Researcher: The target is ribosomal RNA large subunit methyltransferase H from Bacteroidota.

Target sequence: MEIELLCIGKTDKTFWSEALKDYEKRINYYIKFSITYISKIKLSKKISPKKIKEEEAKIFFQKLRSNDEVILLDEKGKNFNSINFAKELEKKISNRKKKLIFLIGGAYGFSDKIYDKFSSQLSLSKMTFSHQMVRLFFCEQLYRAFTIINNHPYHNK

Starting minibinder: GNPADKVTEEEKQEGLAEARRDLAIVRDELAKTTDPGERADLEEMLALLEKIYSGFENDEGTKKTFLRLILRLFYAFVRYVARQQ

A model of the two together, with the target as the first chain:
Amino acid sequence: MEIELLCIGKTDKTFWSEALKDYEKRINYYIKFSITYISKIKLSKKISPKKIKEEEAKIFFQKLRSNDEVILLDEKGKNFNSINFAKELEKKISNRKKKLIFLIGGAYGFSDKIYDKFSSQLSLSKMTFSHQMVRLFFCEQLYRAFTIINNHPYHNK
Amino acid sequence: GNPADKVTEEEKQEGLAEARRDLAIVRDELAKTTDPGERADLEEMLALLEKIYSGFENDEGTKKTFLRLILRLFYAFVRYVARQQ
């Protein structure tokens, strides 16, 4: 079982990359985990938010396989506390034949084509920040879920 | 300091844009929040974001100092979310 976070825009050239690398190491202690960055679409002309979302969706579809289990990170998704997220995660990782992929959309969110294809949606909190903070918070919640699954006290409080 | 720890112009512009967006989000949430504990967490986030924005705007700080502020912001957010659970 392998988990991947797939997101728009590189972190390697920002202040956030070192924090994300630290979480990646900690999560990899429990399970194979990677963060994959899709390049932002560079636009020389005025292009609508709708068109940007559609181009992002094409890139997402290119990276996804038919056997992948995909969960959208979206404020409209199911909100779990840390214990319930750990329980759901444990159920999903028992299926050793599937790669589990979490998607974070770009600045304008997901296209309708993404929503039409993928019905599983997760909300990490009622309030969401920039895409960089969302990435870091996802990693925190994922790490915490694994500490709960493995009975570590990290999640206490 | 270390010259390699200097903020580039590209990093500055991205940092300003992200801080500006996050300030708006926190301000909007604070306007809707009445719980004193939640308000205190949101006010801490706001103060940290104002420091980050000012630091970028005034060319004050290194990559390391901004990382420290960002991690403090992040942990304040983690506490805020935990309070709601």

Modeller: All structures and binding outcomes here are computed, not measured.

Researcher: Would you expect Arg21→Ile, in the binder's first helix, to destabilise the complex?

Modeller: No, the complex is likely stabilised, and this becomes the running best. Arginine only grazes target Phe129 and isoleucine makes no lasting contact, so the contacts don't explain the gain.

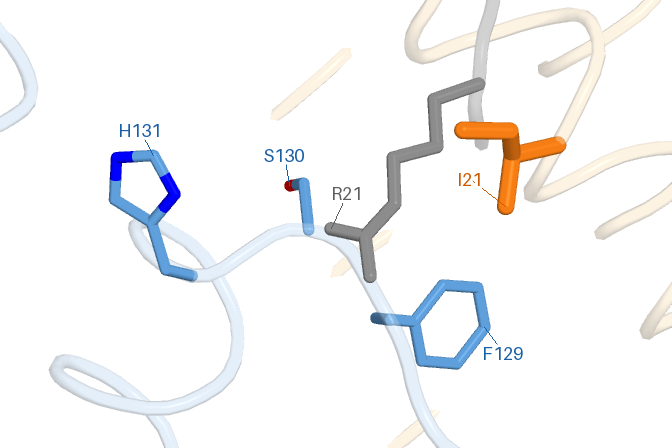
Arg21→Ile near target Phe129, Ser130 and His131, with the old side chain gray, the new one orange and target residues blue. Only one of the repeated predictions is pictured each time, with dashes for its possible hydrogen bonds; the text counts only contacts that most of the models share.

Researcher: What does Phe77→Glu, in the third helix, do to binding?

Modeller: It impairs predicted binding and is dropped. Phenylalanine lies against target Met127, Phe129 and Phe137. Glutamate leaves both rings and hydrogen-bonds to target Ser125 and the Lys126 backbone, while the binder shifts and its Asp22 loses contacts. A charge probably suits this hydrophobic patch poorly.

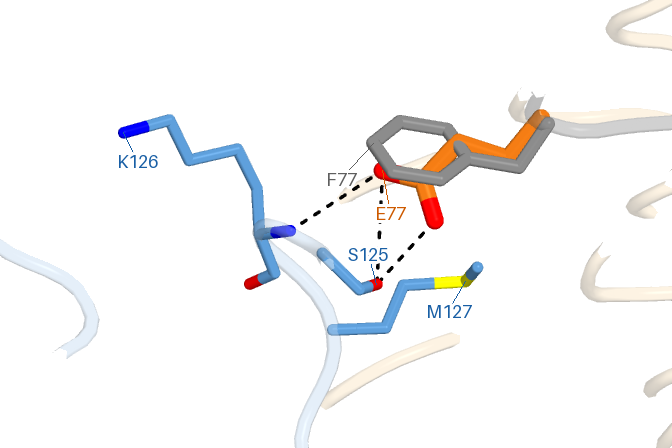
Phe77→Glu near target Ser125, Lys126 and Met127, with the old binder laid onto the new pose.

Researcher: Does Glu18→Ile/Tyr75→Pro retain, exceed or fall short of the running best's binding?

Modeller: It is predicted to fall short. In the first helix, position 18 trades target Ser130 for Trp16 and Gln132. Position 75 loses its faint contact with target Tyr23. Proline may disturb the third helix, but this step cannot separate the edits.

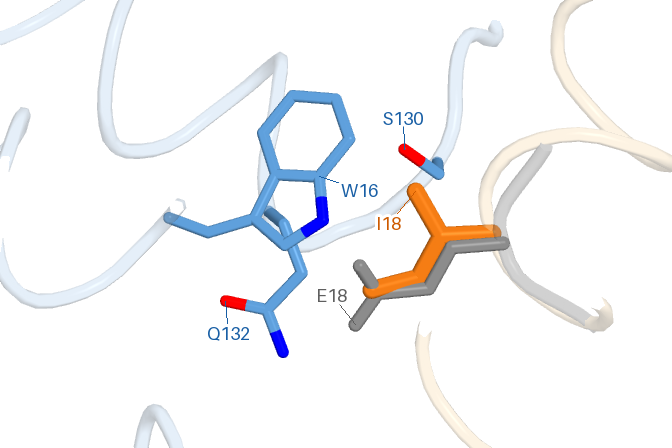
Glu18→Ile near target Trp16, Ser130 and Gln132, with the old binder laid onto the new pose.

Researcher: Is Asp22→Gln, in the first helix, favourable or unfavourable for binding?

Modeller: Unfavourable, by prediction. Aspartate rests on target Phe129 and hydrogen-bonds to the Ser130 backbone, whereas glutamine only brushes them. The longer, neutral side chain probably fits that backbone less well.

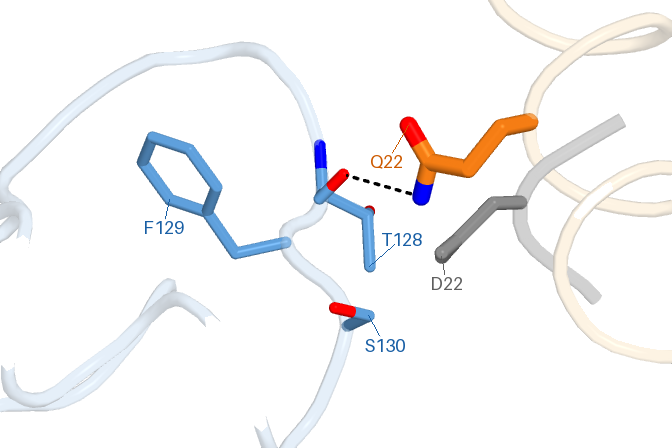
Asp22→Gln beside target Thr128, Phe129 and Ser130.

Researcher: Would you expect Val81→Leu, late in the third helix, to destabilise the complex?

Modeller: Yes, it is likely destabilised. Leucine keeps valine's contact with target Phe137 and adds Ser125, but binder Phe74 loses target Met133, and binder Gln85 loses its hydrogen bond to the target's Ser82 backbone. The extra bulk may nudge the helix.

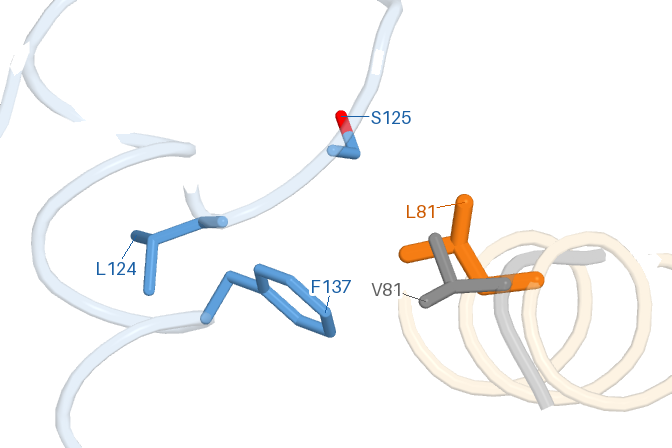
Val81→Leu beside target Leu124, Ser125 and Phe137.

Researcher: Explain what Ile25→Thr, in the first helix, does to binding.

Modeller: It enhances predicted binding and is carried forward. Isoleucine meets only target Met127. Threonine also reaches Thr128 and Phe129 and hydrogen-bonds to the Thr128 backbone. Its hydroxyl seems to satisfy the target loop's backbone while its branched shape preserves packing.

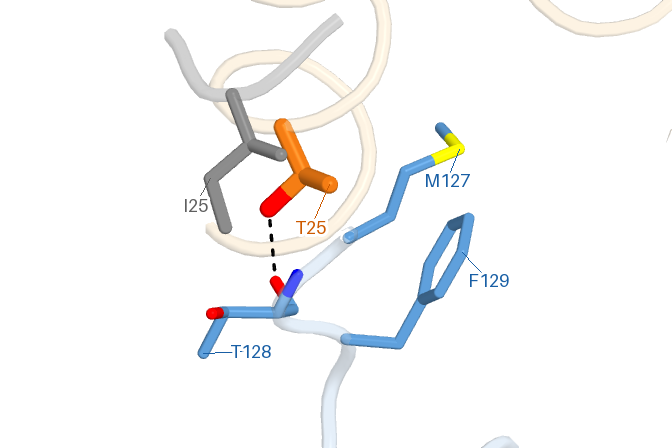
Ile25→Thr beside target Met127, Thr128 and Phe129.

Researcher: How does Glu11→Tyr, early in that helix, compare with the running best?

Modeller: Its computed binding falls short. Glutamate lies against target Phe15, whereas tyrosine meets Lys13. The binder shifts, and its Ile70 loses target Phe15 and Trp16, which may outweigh the new contacts other binder residues make with that tryptophan.

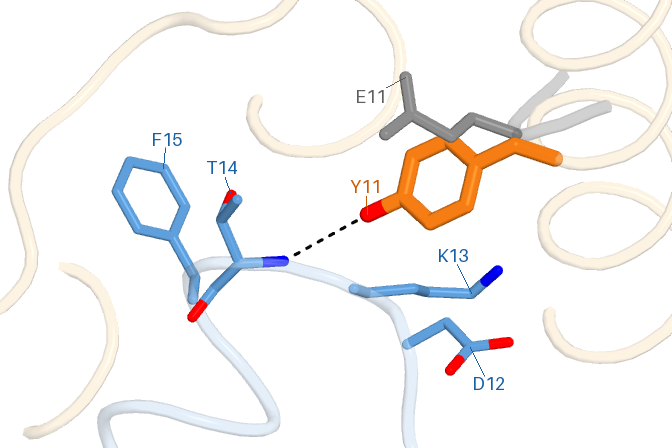
Glu11→Tyr near target Asp12, Lys13, Thr14 and Phe15.

Researcher: Is Glu29→Arg, further along that helix, favourable or unfavourable?

Modeller: Neither; it looks neutral in the predictions, so glutamate stays. Both side chains lean on target Met127, suggesting that their carbon stems matter more than their charges.

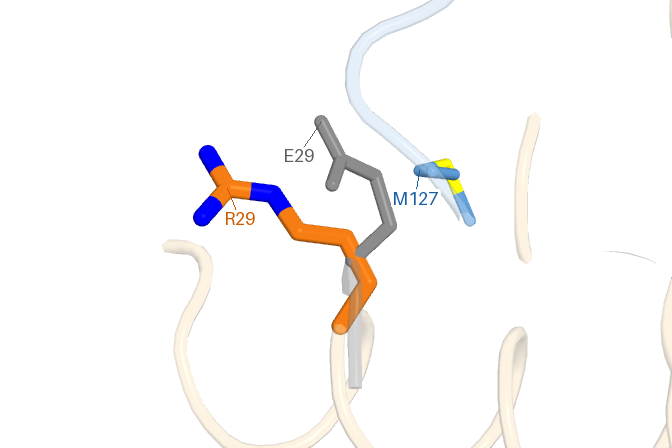
Glu29→Arg beside target Met127.

Researcher: With binder Thr25 now present, would Asp22→Gln destabilise the complex?

Modeller: Yes, the predicted loss is large. Aspartate here hydrogen-bonds to both the backbone and side chain of target Ser130. Glutamine keeps contact with target Phe129 but makes neither bond, and binder Thr25 loses that ring. Both steps at position 22 suggest that the short carboxylate anchors the binder to this loop.

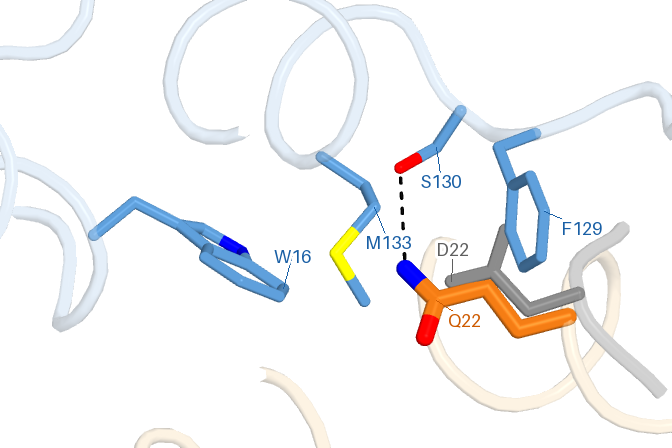
Asp22→Gln among target Trp16, Phe129, Ser130 and Met133.

Researcher: What does Glu14→Val/Phe74→Leu do to binding?

Modeller: It enhances modelled binding, and both edits are kept. In the first helix, valine skims target Trp16 and Gln132, where glutamate has no steady partner. In the third, leucine retains phenylalanine's contacts with target Tyr23, Leu136, Phe137 and Glu140 and adds Met133. It may fit this largely hydrophobic surface more closely, though neither edit is tested alone.

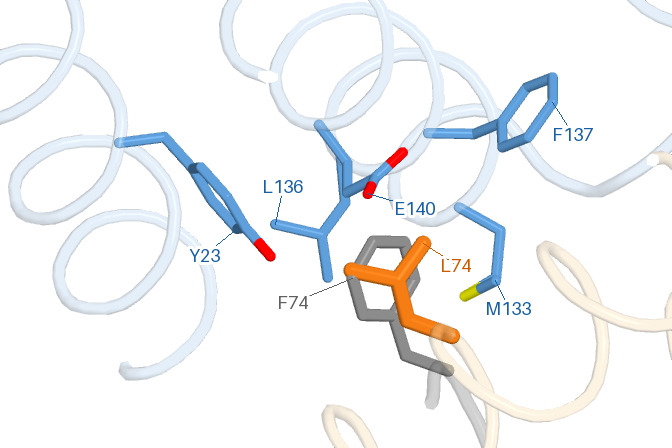
Phe74→Leu among target Tyr23, Met133, Leu136, Phe137 and Glu140.

Researcher: Does Glu18→Ile/Phe77→Leu retain, exceed or fall short of the running best's binding?

Modeller: It is predicted to exceed it, and both edits go forward. Position 18 gives up hydrogen bonds to target Ser130 and the His131 and Gln132 backbones, and isoleucine nestles against Thr14, Trp16 and Gln132. Position 77 keeps target Phe129 and Phe137 while releasing Ser125 and Met127. Binder Glu10 also gains a salt bridge to target Lys13. The credit cannot be divided, but proline now looks the likelier cause of the earlier Glu18→Ile/Tyr75→Pro setback.

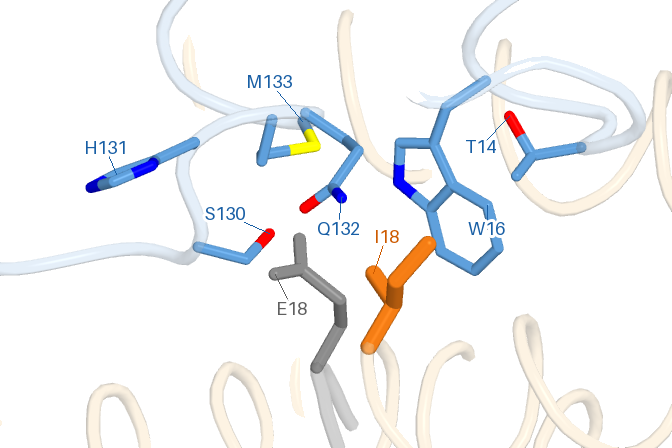
Glu18→Ile near target Thr14, Trp16, Ser130 and Gln132.

Researcher: Is Leu74→Lys/Leu77→Phe favourable or unfavourable?

Modeller: Strongly unfavourable, by prediction. Lysine forms a salt bridge with target Glu140 and a hydrogen bond with Tyr23, but loses Met133 and Leu136. Phenylalanine adds target Leu124, Ser125 and Met127. Since earlier running bests carry Phe77, I suspect the cost of burying lysine's charge, although it isn't isolated.

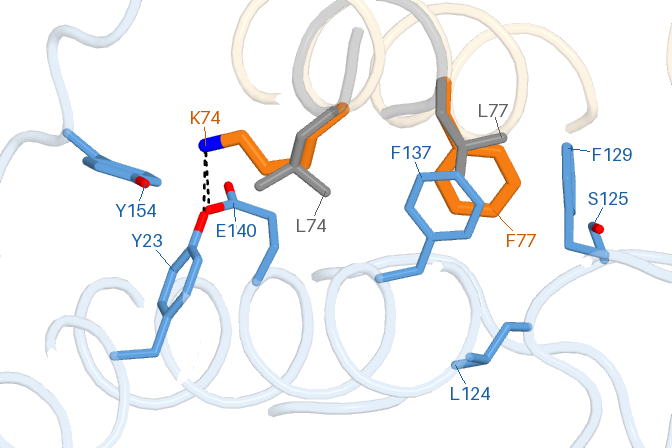
Leu74→Lys/Leu77→Phe among target Tyr23, Phe129, Phe137 and Glu140.

Researcher: Would you expect Lys63→Trp/Ile70→Met, both in the third helix, to destabilise the complex?

Modeller: Yes, it is likely destabilised. Tryptophan keeps target Phe15 and adds Thr14, while methionine keeps target Phe15 and Trp16 and adds Leu136. However, binder Glu10, Glu11 and Ile18 lose contacts, including the salt bridge. Either newcomer may crowd the first helix away.

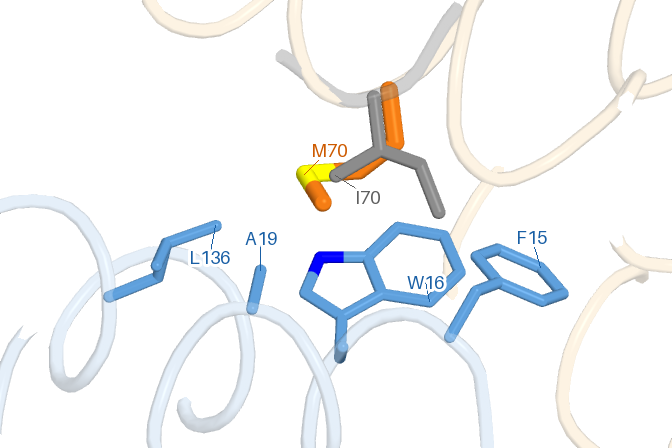
Ile70→Met near target Phe15, Trp16, Ala19 and Leu136.

Researcher: Explain what Leu74→Tyr does to binding.

Modeller: It greatly impairs predicted binding. Tyrosine hydrogen-bonds to the target's Met133 backbone but loses Tyr23 and Glu140, and binder Tyr75 loses its bond to target Tyr23. Phenylalanine is tolerated here in earlier designs, so accommodating the hydroxyl may matter as well as the ring's bulk.

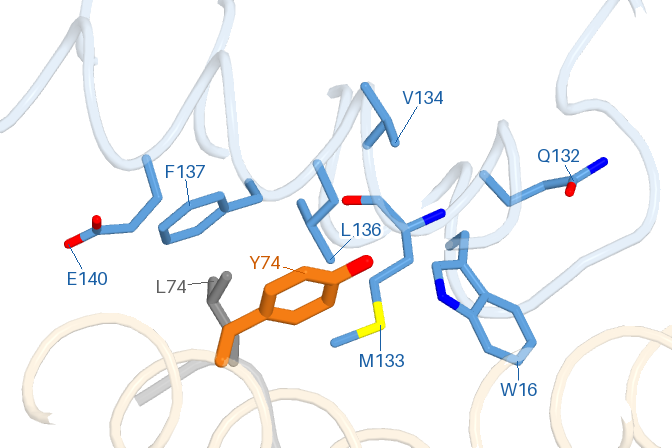
Leu74→Tyr among target Met133, Leu136, Phe137 and Glu140.

Researcher: Does Ile21→Met retain, exceed or fall short of the running best's binding?

Modeller: It is expected to retain it, and isoleucine stays. Either residue touches target Ser130, so methionine's extra reach seems to add little.

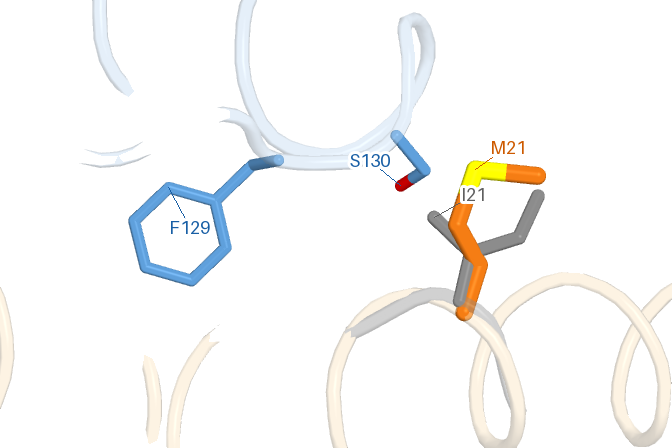
Ile21→Met beside target Phe129 and Ser130.

Researcher: Which design is best overall?

Modeller: The one carrying Glu14→Val/Ile25→Thr/Arg21→Ile/Glu18→Ile/Phe74→Leu/Phe77→Leu. Its predicted binding is far better than the starting design's, and its interface is modelled with confidence.

Final sequence: GNPADKVTEEEKQVGLAIARIDLATVRDELAKTTDPGERADLEEMLALLEKIYSGFENDEGTKKTFLRLILRLLYALVRYVARQQ

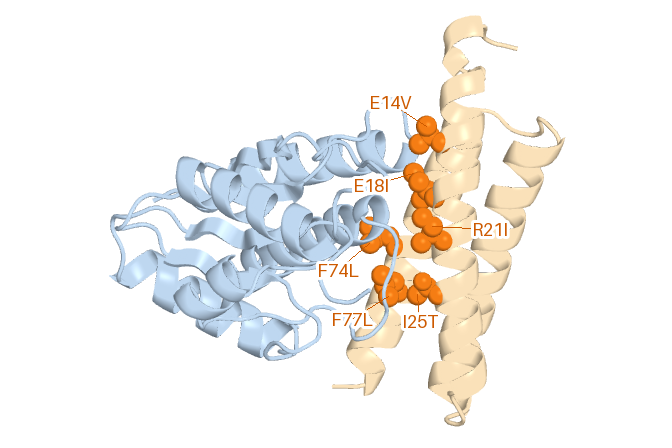
The final complex, with the target pale blue, the binder pale orange and side chains that differ from the start as orange spheres.

Researcher: What does this target want from a binder?

Modeller: The predictions favour a hydrophobic face with short polar anchors. Binder Asp22 and Thr25 hydrogen-bond to the target loop at Ser130 and Thr128. Leucines at binder positions 74 and 77, with Val81, cover the patch around target Phe129, Met133, Leu136 and Phe137. Binder Ile18 and Ile70 supply nonpolar contacts around target Phe15 and Trp16. The gains with Ile18 and both leucines come from paired edits, so their individual shares are uncertain.

Binder positions 21 and 29 appear more forgiving. The predictions disfavour glutamine at 22, glutamate at 77, tyrosine at 11 or 74, and leucine at 81. Paired edits also caution against lysine at 74, proline in the third helix, and tryptophan at 63 with methionine at 70. A new hydrogen bond or salt bridge seems a poor trade when it costs hydrophobic packing.